# Fitting an antibody to a DUF3795 domain-containing protein

An arginine stands out on a loop of this DUF3795 domain-containing protein, held by aspartates and a phenylalanine from the heavy chain of our starting antibody Fv. Nothing here comes from experimental measurement: the structures and the binding effects are all computed predictions.

Target sequence: MNTELLAPCGLYCGVCGVYMTSRDNNQKLKDKLANAYGVTPEQIACKGCLSDEKFVYCQACGIRTCVMEKNYEGCHQCKDFPCKLIDDFPVPVGKKVILRSVPARKKLGTEKWVEEEENRYRCPHCSDQLFRGSRRCGSCKELVETD

Starting design: VH: QVQLQESGAELVRPGASVKLSCKASGYTDLDEEMNWVKQRPGQGLEWIGNIDTFTGKTNYNQKFKDKATLTVDKSSNTAYIQLSSPTSEDSAVYYCTRQLIIPVYWGQGTTLTVSA VL: DIQLTQSPALMSASPGEKVTMTCSASSSVSSIYWYQQKPRSSPKPWIYLTSFLVSGVPARFSGSGSGTSYSLTISSMEAEDAATYYCQQWNDYYGTFGGGTKLELK

Modelled complex:
Amino acid sequence: MNTELLAPCGLYCGVCGVYMTSRDNNQKLKDKLANAYGVTPEQIACKGCLSDEKFVYCQACGIRTCVMEKNYEGCHQCKDFPCKLIDDFPVPVGKKVILRSVPARKKLGTEKWVEEEENRYRCPHCSDQLFRGSRRCGSCKELVETD
Amino acid sequence: QVQLQESGAELVRPGASVKLSCKASGYTDLDEEMNWVKQRPGQGLEWIGNIDTFTGKTNYNQKFKDKATLTVDKSSNTAYIQLSSPTSEDSAVYYCTRQLIIPVYWGQGTTLTVSA
Amino acid sequence: DIQLTQSPALMSASPGEKVTMTCSASSSVSSIYWYQQKPRSSPKPWIYLTSFLVSGVPARFSGSGSGTSYSLTISSMEAEDAATYYCQQWNDYYGTFGGGTKLELK
Repeated sequence: MNTELLAPCGLYCGVCGVYMTSRDNNQKLKDKLANAYGVTPEQIACKGCLSDEKFVYCQACGIRTCVMEKNYEGCHQCKDFPCKLIDDFPVPVGKKVILRSVPARKKLGTEKWVEEEENRYRCPHCSDQLFRGSRRCGSCKELVETD
Repeated sequence: QVQLQESGAELVRPGASVKLSCKASGYTDLDEEMNWVKQRPGQGLEWIGNIDTFTGKTNYNQKFKDKATLTVDKSSNTAYIQLSSPTSEDSAVYYCTRQLIIPVYWGQGTTLTVSA
Repeated sequence: DIQLTQSPALMSASPGEKVTMTCSASSSVSSIYWYQQKPRSSPKPWIYLTSFLVSGVPARFSGSGSGTSYSLTISSMEAEDAATYYCQQWNDYYGTFGGGTKLELK
């Protein structure tokens, strides 16, 4: 289990399109994700939320800072969840996922939670790995709904 | 290279139904919504509504719920807005916008004139 | 419905002056997008997610705020900055625009 992927907010980095695309050096998907995020393809680079190389929108994250200041591993250990930082999460689909995922991590524990997040983002038609936010499988091209 | 191409300017008489189009190019495998925005001459921006390009599900500003109908044609990647029973108050520039994860891409706008 | 109130509706600034305009929400929002619009042109995205400049936007622009209070700042006015600026929020997929601030060159 790569601990650098354990985003405190519950958006597990192992199923993040930016991380996966960067890990796999997939230039075609880098170009597509660059358009989706409004950045250059070179900026599609990430080794995880808790790593020393983070995607530009993750570099100054208030949720991660809060968790680190409280000496927690994640928001699942915070009595105040969901708090104003979660309520103010700027990407609505991401907020929806956080509100499901943080309680799931609390209930299951981290290792089981990672397994469940990875399994959730598999294509029901061909079993290939999806990334969070996908509406179509990149391999078999079928429509998918994961959240 | 996300691009939006809107249909050309229209001049219509009151009551003549009109349908404007917005063709999208570029990446379409992620969550996205097409939005429509109205701007009357010399006035601000009004959000009309949006449509999920994968499911066709719509959300409308209540002000426009009986005026505008949003549709998509997946095969041509084209979104449409149909305006029922146009009046002079519907004379405006209509923009389509494409919300991806973070950026919003704007069409060039279609001018609709409803002559009295 | 969340309403966005932009202030001032109209302002002027000389070259080199610092400009600040505000966008106030009737209830807490997650973030604000900003747009620049010049006459006879479509609005152009200017700032995403409260504080992230759109590619190509000059570094003299900045955005800040949280909750119900947001602002756009130009550290040193330039002639090309004369335009109308709109704020927008996206709570629950329902887009709302502010009424705009028209910035004129003095």

Numbering runs sequentially along each chain rather than following an antibody scheme. Binder residues are marked heavy or light.

That arginine is the target's Arg135, and it forms salt bridges with heavy Asp31 and Asp52. Elsewhere, heavy CDR-H3 lies along the end of a target helix at Asn35, Ala36 and Tyr37, while the light chain covers the target's Tyr57 and Pro90. Each step is compared with the baseline, the best design so far.

1. What does heavy D31E + T53V + G56D do? It gives a better predicted binder and becomes the baseline. In CDR-H1, the longer heavy Glu31 keeps the salt bridge to the target's Arg135 and also reaches Val93. Heavy positions 53 and 56, in CDR-H2, have no lasting target contact before or after. The gain comes despite lost hydrogen bonds from heavy Ile102 and light Ser30, and no single mutation can take the credit.

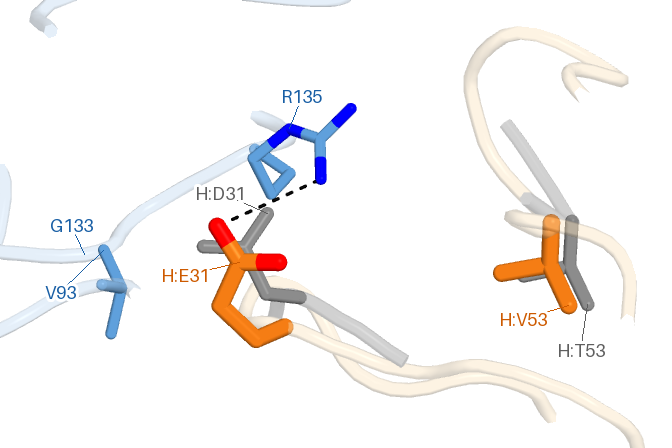
Heavy D31E and T53V, with old side chains in gray, new ones in orange, and the target's Val93, Gly133 and Arg135 in blue. Each close-up shows one of several predicted models, with close polar atoms joined by dashes; the text follows the consensus of the predictions, so the two can differ.

2. How does heavy E31D + F54Y + D56G fare? Predicted binding is about the same, so the baseline stays. Heavy Asp31 retains the target's Arg135 and Val93 and adds a backbone hydrogen bond to Gly133. Heavy Tyr54 rests against Arg135 and Leu143 as phenylalanine does, and heavy position 56 remains out of contact. Either acid seems able to serve at 31, and either ring at 54.

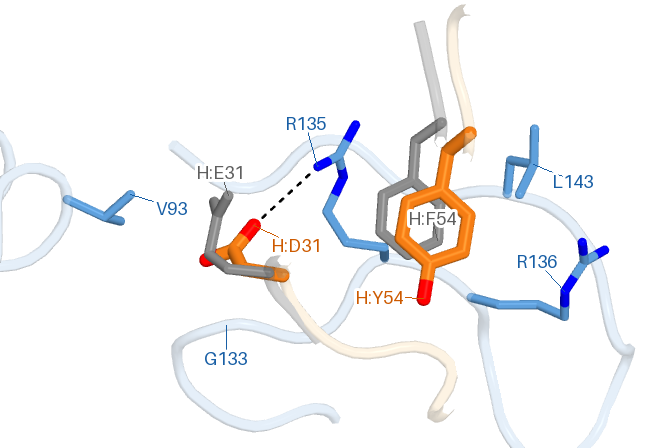
Heavy E31D and F54Y with the target's Val93, Gly133, Arg135, Arg136 and Leu143.

3. What about heavy F54Q? This mutation is predicted to be harmful and is dropped. Glutamine still touches the target's Arg135 and hydrogen-bonds to Arg136, but gives up Leu143. Heavy Asp29 also loses a salt bridge to Arg136. A flat ring can lie against both an arginine and a leucine, which may be why phenylalanine and tyrosine suit this spot better than a flexible amide.

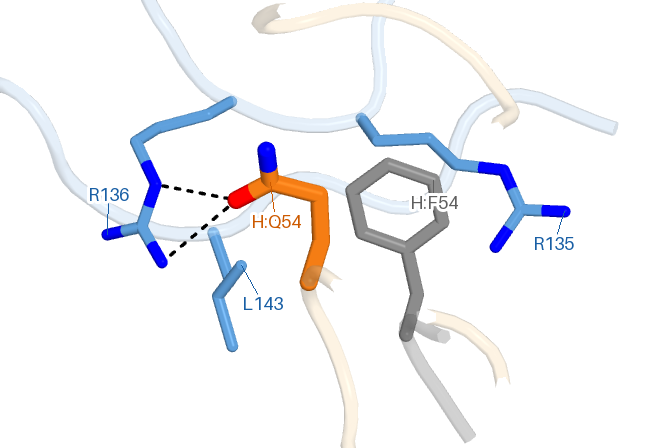
Heavy F54Q with the target's Arg135, Arg136 and Leu143.

4. What happens with heavy E33K? The result is a better predicted binder, and the mutation is carried forward. Neither residue at this CDR-H1 position holds a steady contact with the target, and heavy Glu31 loses its touch on the target's Val93. The charge reversal might act on the antibody's own loops, but the contacts do not explain the gain.

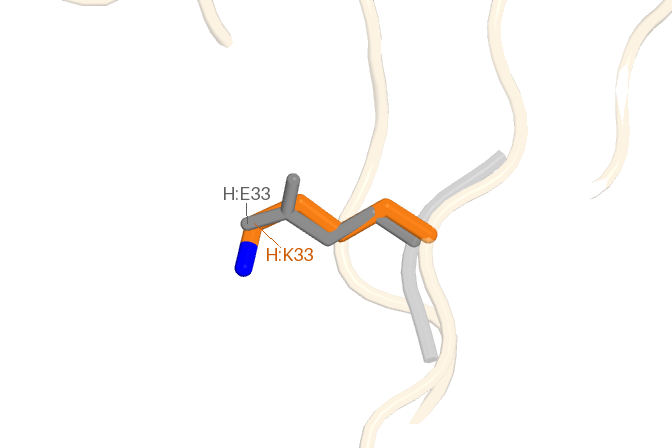
Heavy E33K, with no target residue near enough to be drawn.

5. Where does heavy L30M + L100T + Y105N lead? To a far poorer predicted binder, which is set aside. Heavy Met30 trades the target's Ser134 for Leu33, Ala36 and Phe131. Heavy Thr100 hydrogen-bonds to the Ala36 backbone but loses leucine's contact with Asn35, and heavy Asn105 no longer makes tyrosine's hydrogen bond to the Asn35 backbone. Heavy Ile101 also loses its backbone bond to Ala36, and heavy Ile102 leaves Tyr57. A disturbed CDR-H3 is a plausible cause, though the mutations cannot be separated.

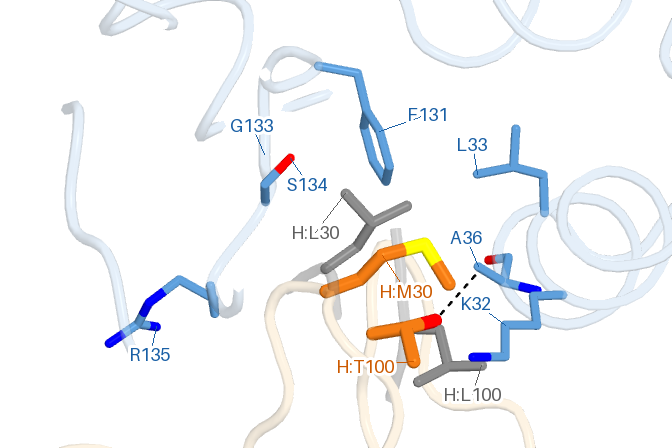
Heavy L30M and L100T with the target's Lys32, Leu33, Ala36, Phe131 and Gly133 to Arg135.

6. What comes of heavy I102V + P103R + light F52Y? Together they are predicted to be harmless, with no gain to carry forward. Heavy Val102 keeps the target's Tyr37 and Tyr57, and light Tyr52 stays on Tyr57. Heavy Arg103 gives up proline's contact with Tyr37 but hydrogen-bonds to Asn35, and both new heavy residues bond to the Ala36 backbone. Meanwhile heavy Asp29 and Phe54 lose contacts with Arg136, perhaps offsetting the new bonds.

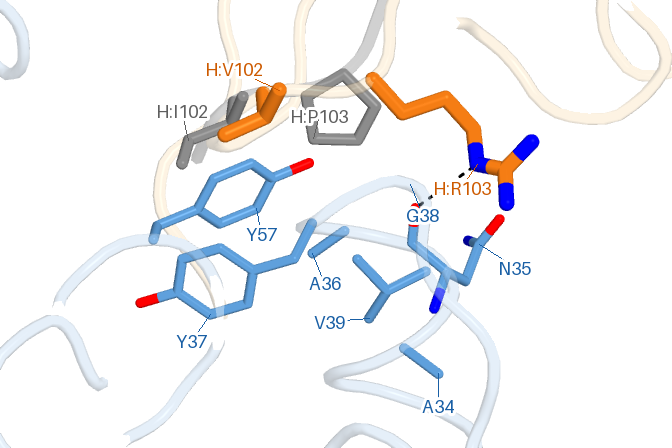
Heavy P103R and I102V with the target's Ala34 to Val39 and Tyr57.

7. Does heavy K57E make a difference? Predicted binding barely moves, and the baseline stands. This CDR-H2 position has no stable target contact with either charge, so the reversal seems to go unnoticed.

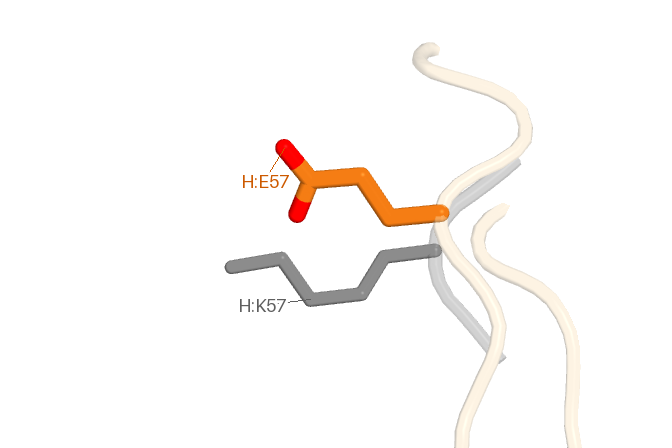
Heavy K57E, with no target residue within drawing range.

8. What is the effect of light S30A? It is predicted to be neutral and is not kept. In CDR-L1, alanine sits against the target's Asp88 just as serine does, suggesting that the hydroxyl contributes little here.

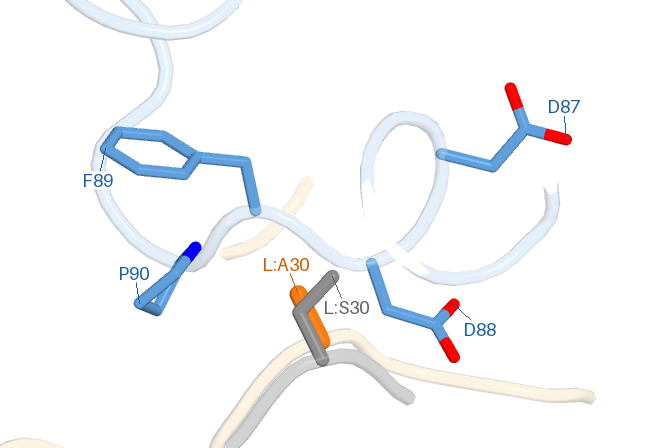
Light S30A with the target's Asp87, Asp88, Phe89 and Pro90.

9. How about heavy I101V + Y105L + light L49Y? The combination is predicted to be very harmful and is discarded. Heavy Val101 preserves isoleucine's contacts with the target's Ala36 and Tyr37, and light Tyr49 keeps Pro90 while adding Val91. Heavy Leu105, with no hydroxyl to offer, loses the hydrogen bond to the Asn35 backbone. Step 5 also removes heavy Tyr105, which makes its loss a suspect, although neither step isolates it.

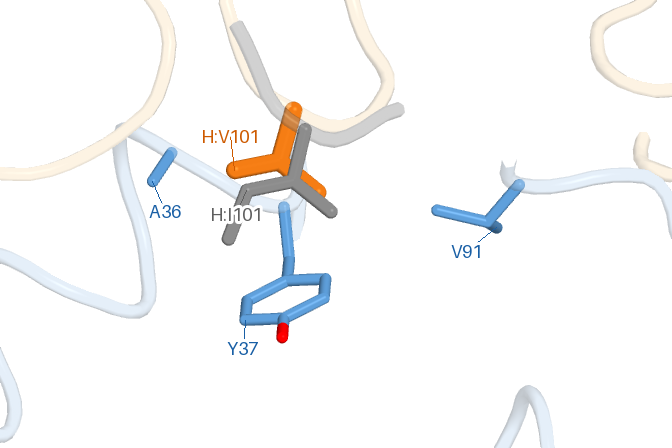
Heavy I101V with the target's Ala36, Tyr37 and Val91.

10. What does heavy P103Y bring? A poorer predicted binder, so proline stays. Proline nestles against the target's Ala36, Tyr37 and Gly38, whereas tyrosine rests only on Gly38. Heavy positions 102 and 103 gain backbone hydrogen bonds to Ala36, but heavy Ile101 loses its own. The bulky, rigid ring may shift CDR-H3 on the helix end in a way that the flexible arginine of step 6 does not.

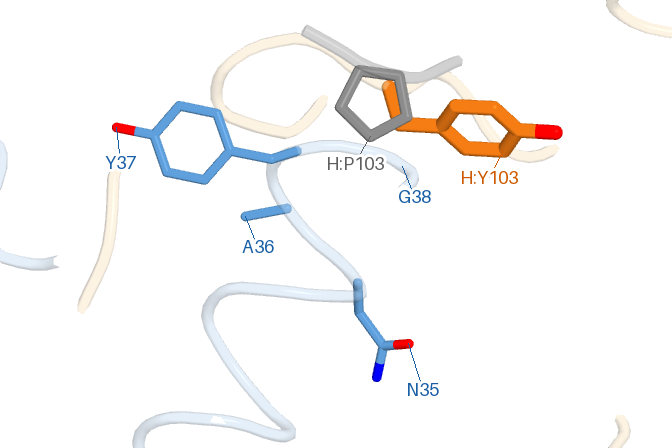
Heavy P103Y with the target's Asn35, Ala36, Tyr37 and Gly38.

11. How does heavy Y27F + light L49T + S55P turn out? It is an equally good predicted binder, and the baseline holds. Heavy Phe27 replaces tyrosine's packing against the target's Arg136 with a hydrogen bond from its backbone. Light Thr49 still meets Pro90, and light Pro55 reaches Gly38 where serine has no steady partner. Light Phe52 also picks up Val39 and Val56, yet the broader contact brings no predicted benefit.

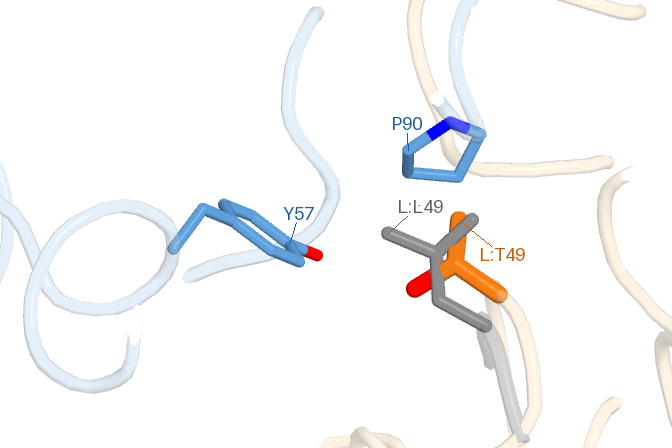
Light L49T with the target's Tyr57 and Pro90.

12. And light S30K? The mutation is predicted to be harmless, but is not adopted. Lysine touches the target's Asp88, as serine does, without forming a salt bridge. It also comes close to the like-charged Lys95, and light Leu49 loses Pro90. With serine, alanine and lysine faring alike, this position looks permissive.

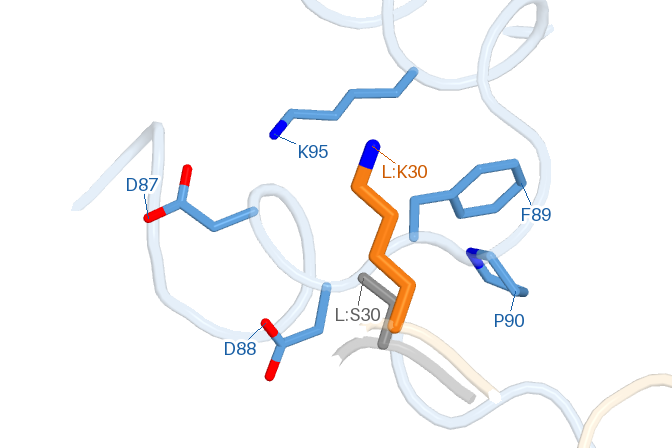
Light S30K with the target's Asp87 to Pro90 and Lys95.

13. What follows from heavy P103A? It is predicted to be helpful and joins the baseline. Alanine gives up proline's packing against the target's Ala36, Tyr37 and Gly38, but has the backbone NH that proline lacks. Heavy Ala103 and Ile102 now both make backbone hydrogen bonds with Ala36, heavy Ile101 keeps its own, and heavy Tyr105 settles against Asn35. Arginine and tyrosine at 103 also bond to Ala36 without a predicted gain, so alanine's advantage probably lies in offering that bond with little bulk.

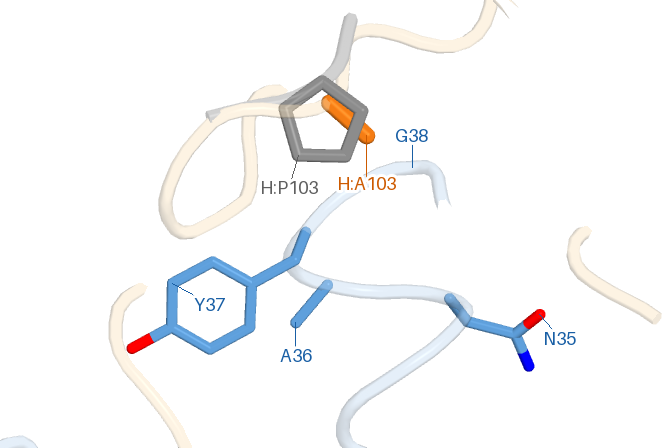
Heavy P103A with the target's Asn35, Ala36, Tyr37 and Gly38.

14. What does light S28A change? Predicted binding stays level, and serine is retained. Alanine loses the hydrogen bond from this CDR-L1 position to the target's Lys84 and finds no other partner. Water competes well for exposed lysines, which may explain why the bond is worth so little.

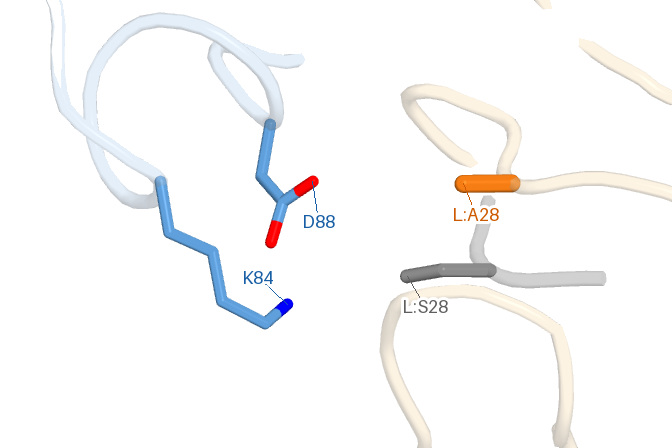
Light S28A with the target's Lys84 and Asp88.

The best design is the one from step 13, carrying heavy D31E + E33K + T53V + G56D + P103A. It is a far better predicted binder than the start, and its interface is modelled with confidence.

Final design: VH: QVQLQESGAELVRPGASVKLSCKASGYTDLEEKMNWVKQRPGQGLEWIGNIDVFTDKTNYNQKFKDKATLTVDKSSNTAYIQLSSPTSEDSAVYYCTRQLIIAVYWGQGTTLTVSA VL: DIQLTQSPALMSASPGEKVTMTCSASSSVSSIYWYQQKPRSSPKPWIYLTSFLVSGVPARFSGSGSGTSYSLTISSMEAEDAATYYCQQWNDYYGTFGGGTKLELK

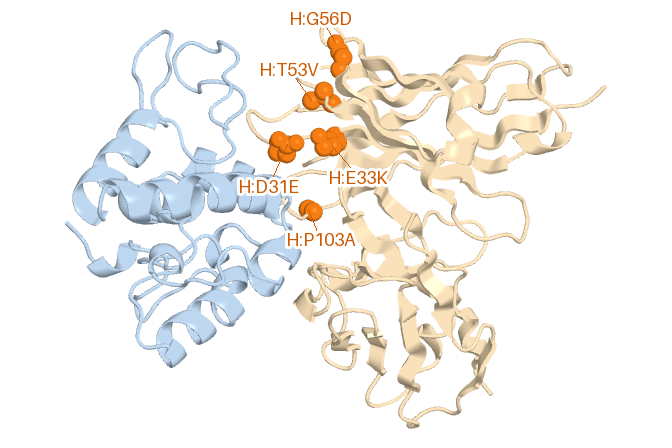
The whole final complex, with the target in pale blue, the binder in pale orange and the side chains that differ from the start as orange spheres.

So what does this target want? At its Arg135 loop, the predictions favor acids at heavy 31 and 52 and an aromatic ring at heavy 54 that also covers Leu143. Heavy Asp29 adds backbone bonds to that loop and a salt bridge to the target's Lys32. Lysine is preferred to glutamate at heavy 33, for reasons the contacts leave open.

At the target's helix end, the favored CDR-H3 bonds to the Ala36 backbone through heavy 101 to 103. It has branched hydrophobic side chains at 100 to 102 against Ala36, Tyr37 and Tyr57, a small alanine at 103, and Tyr105 reaching Asn35. Light Leu49 and Phe52 cover the target's Pro90 and Tyr57, while light 28 and 30 tolerate change. The predictions argue against glutamine at heavy 54, tyrosine at heavy 103 and, less certainly, replacing heavy Tyr105.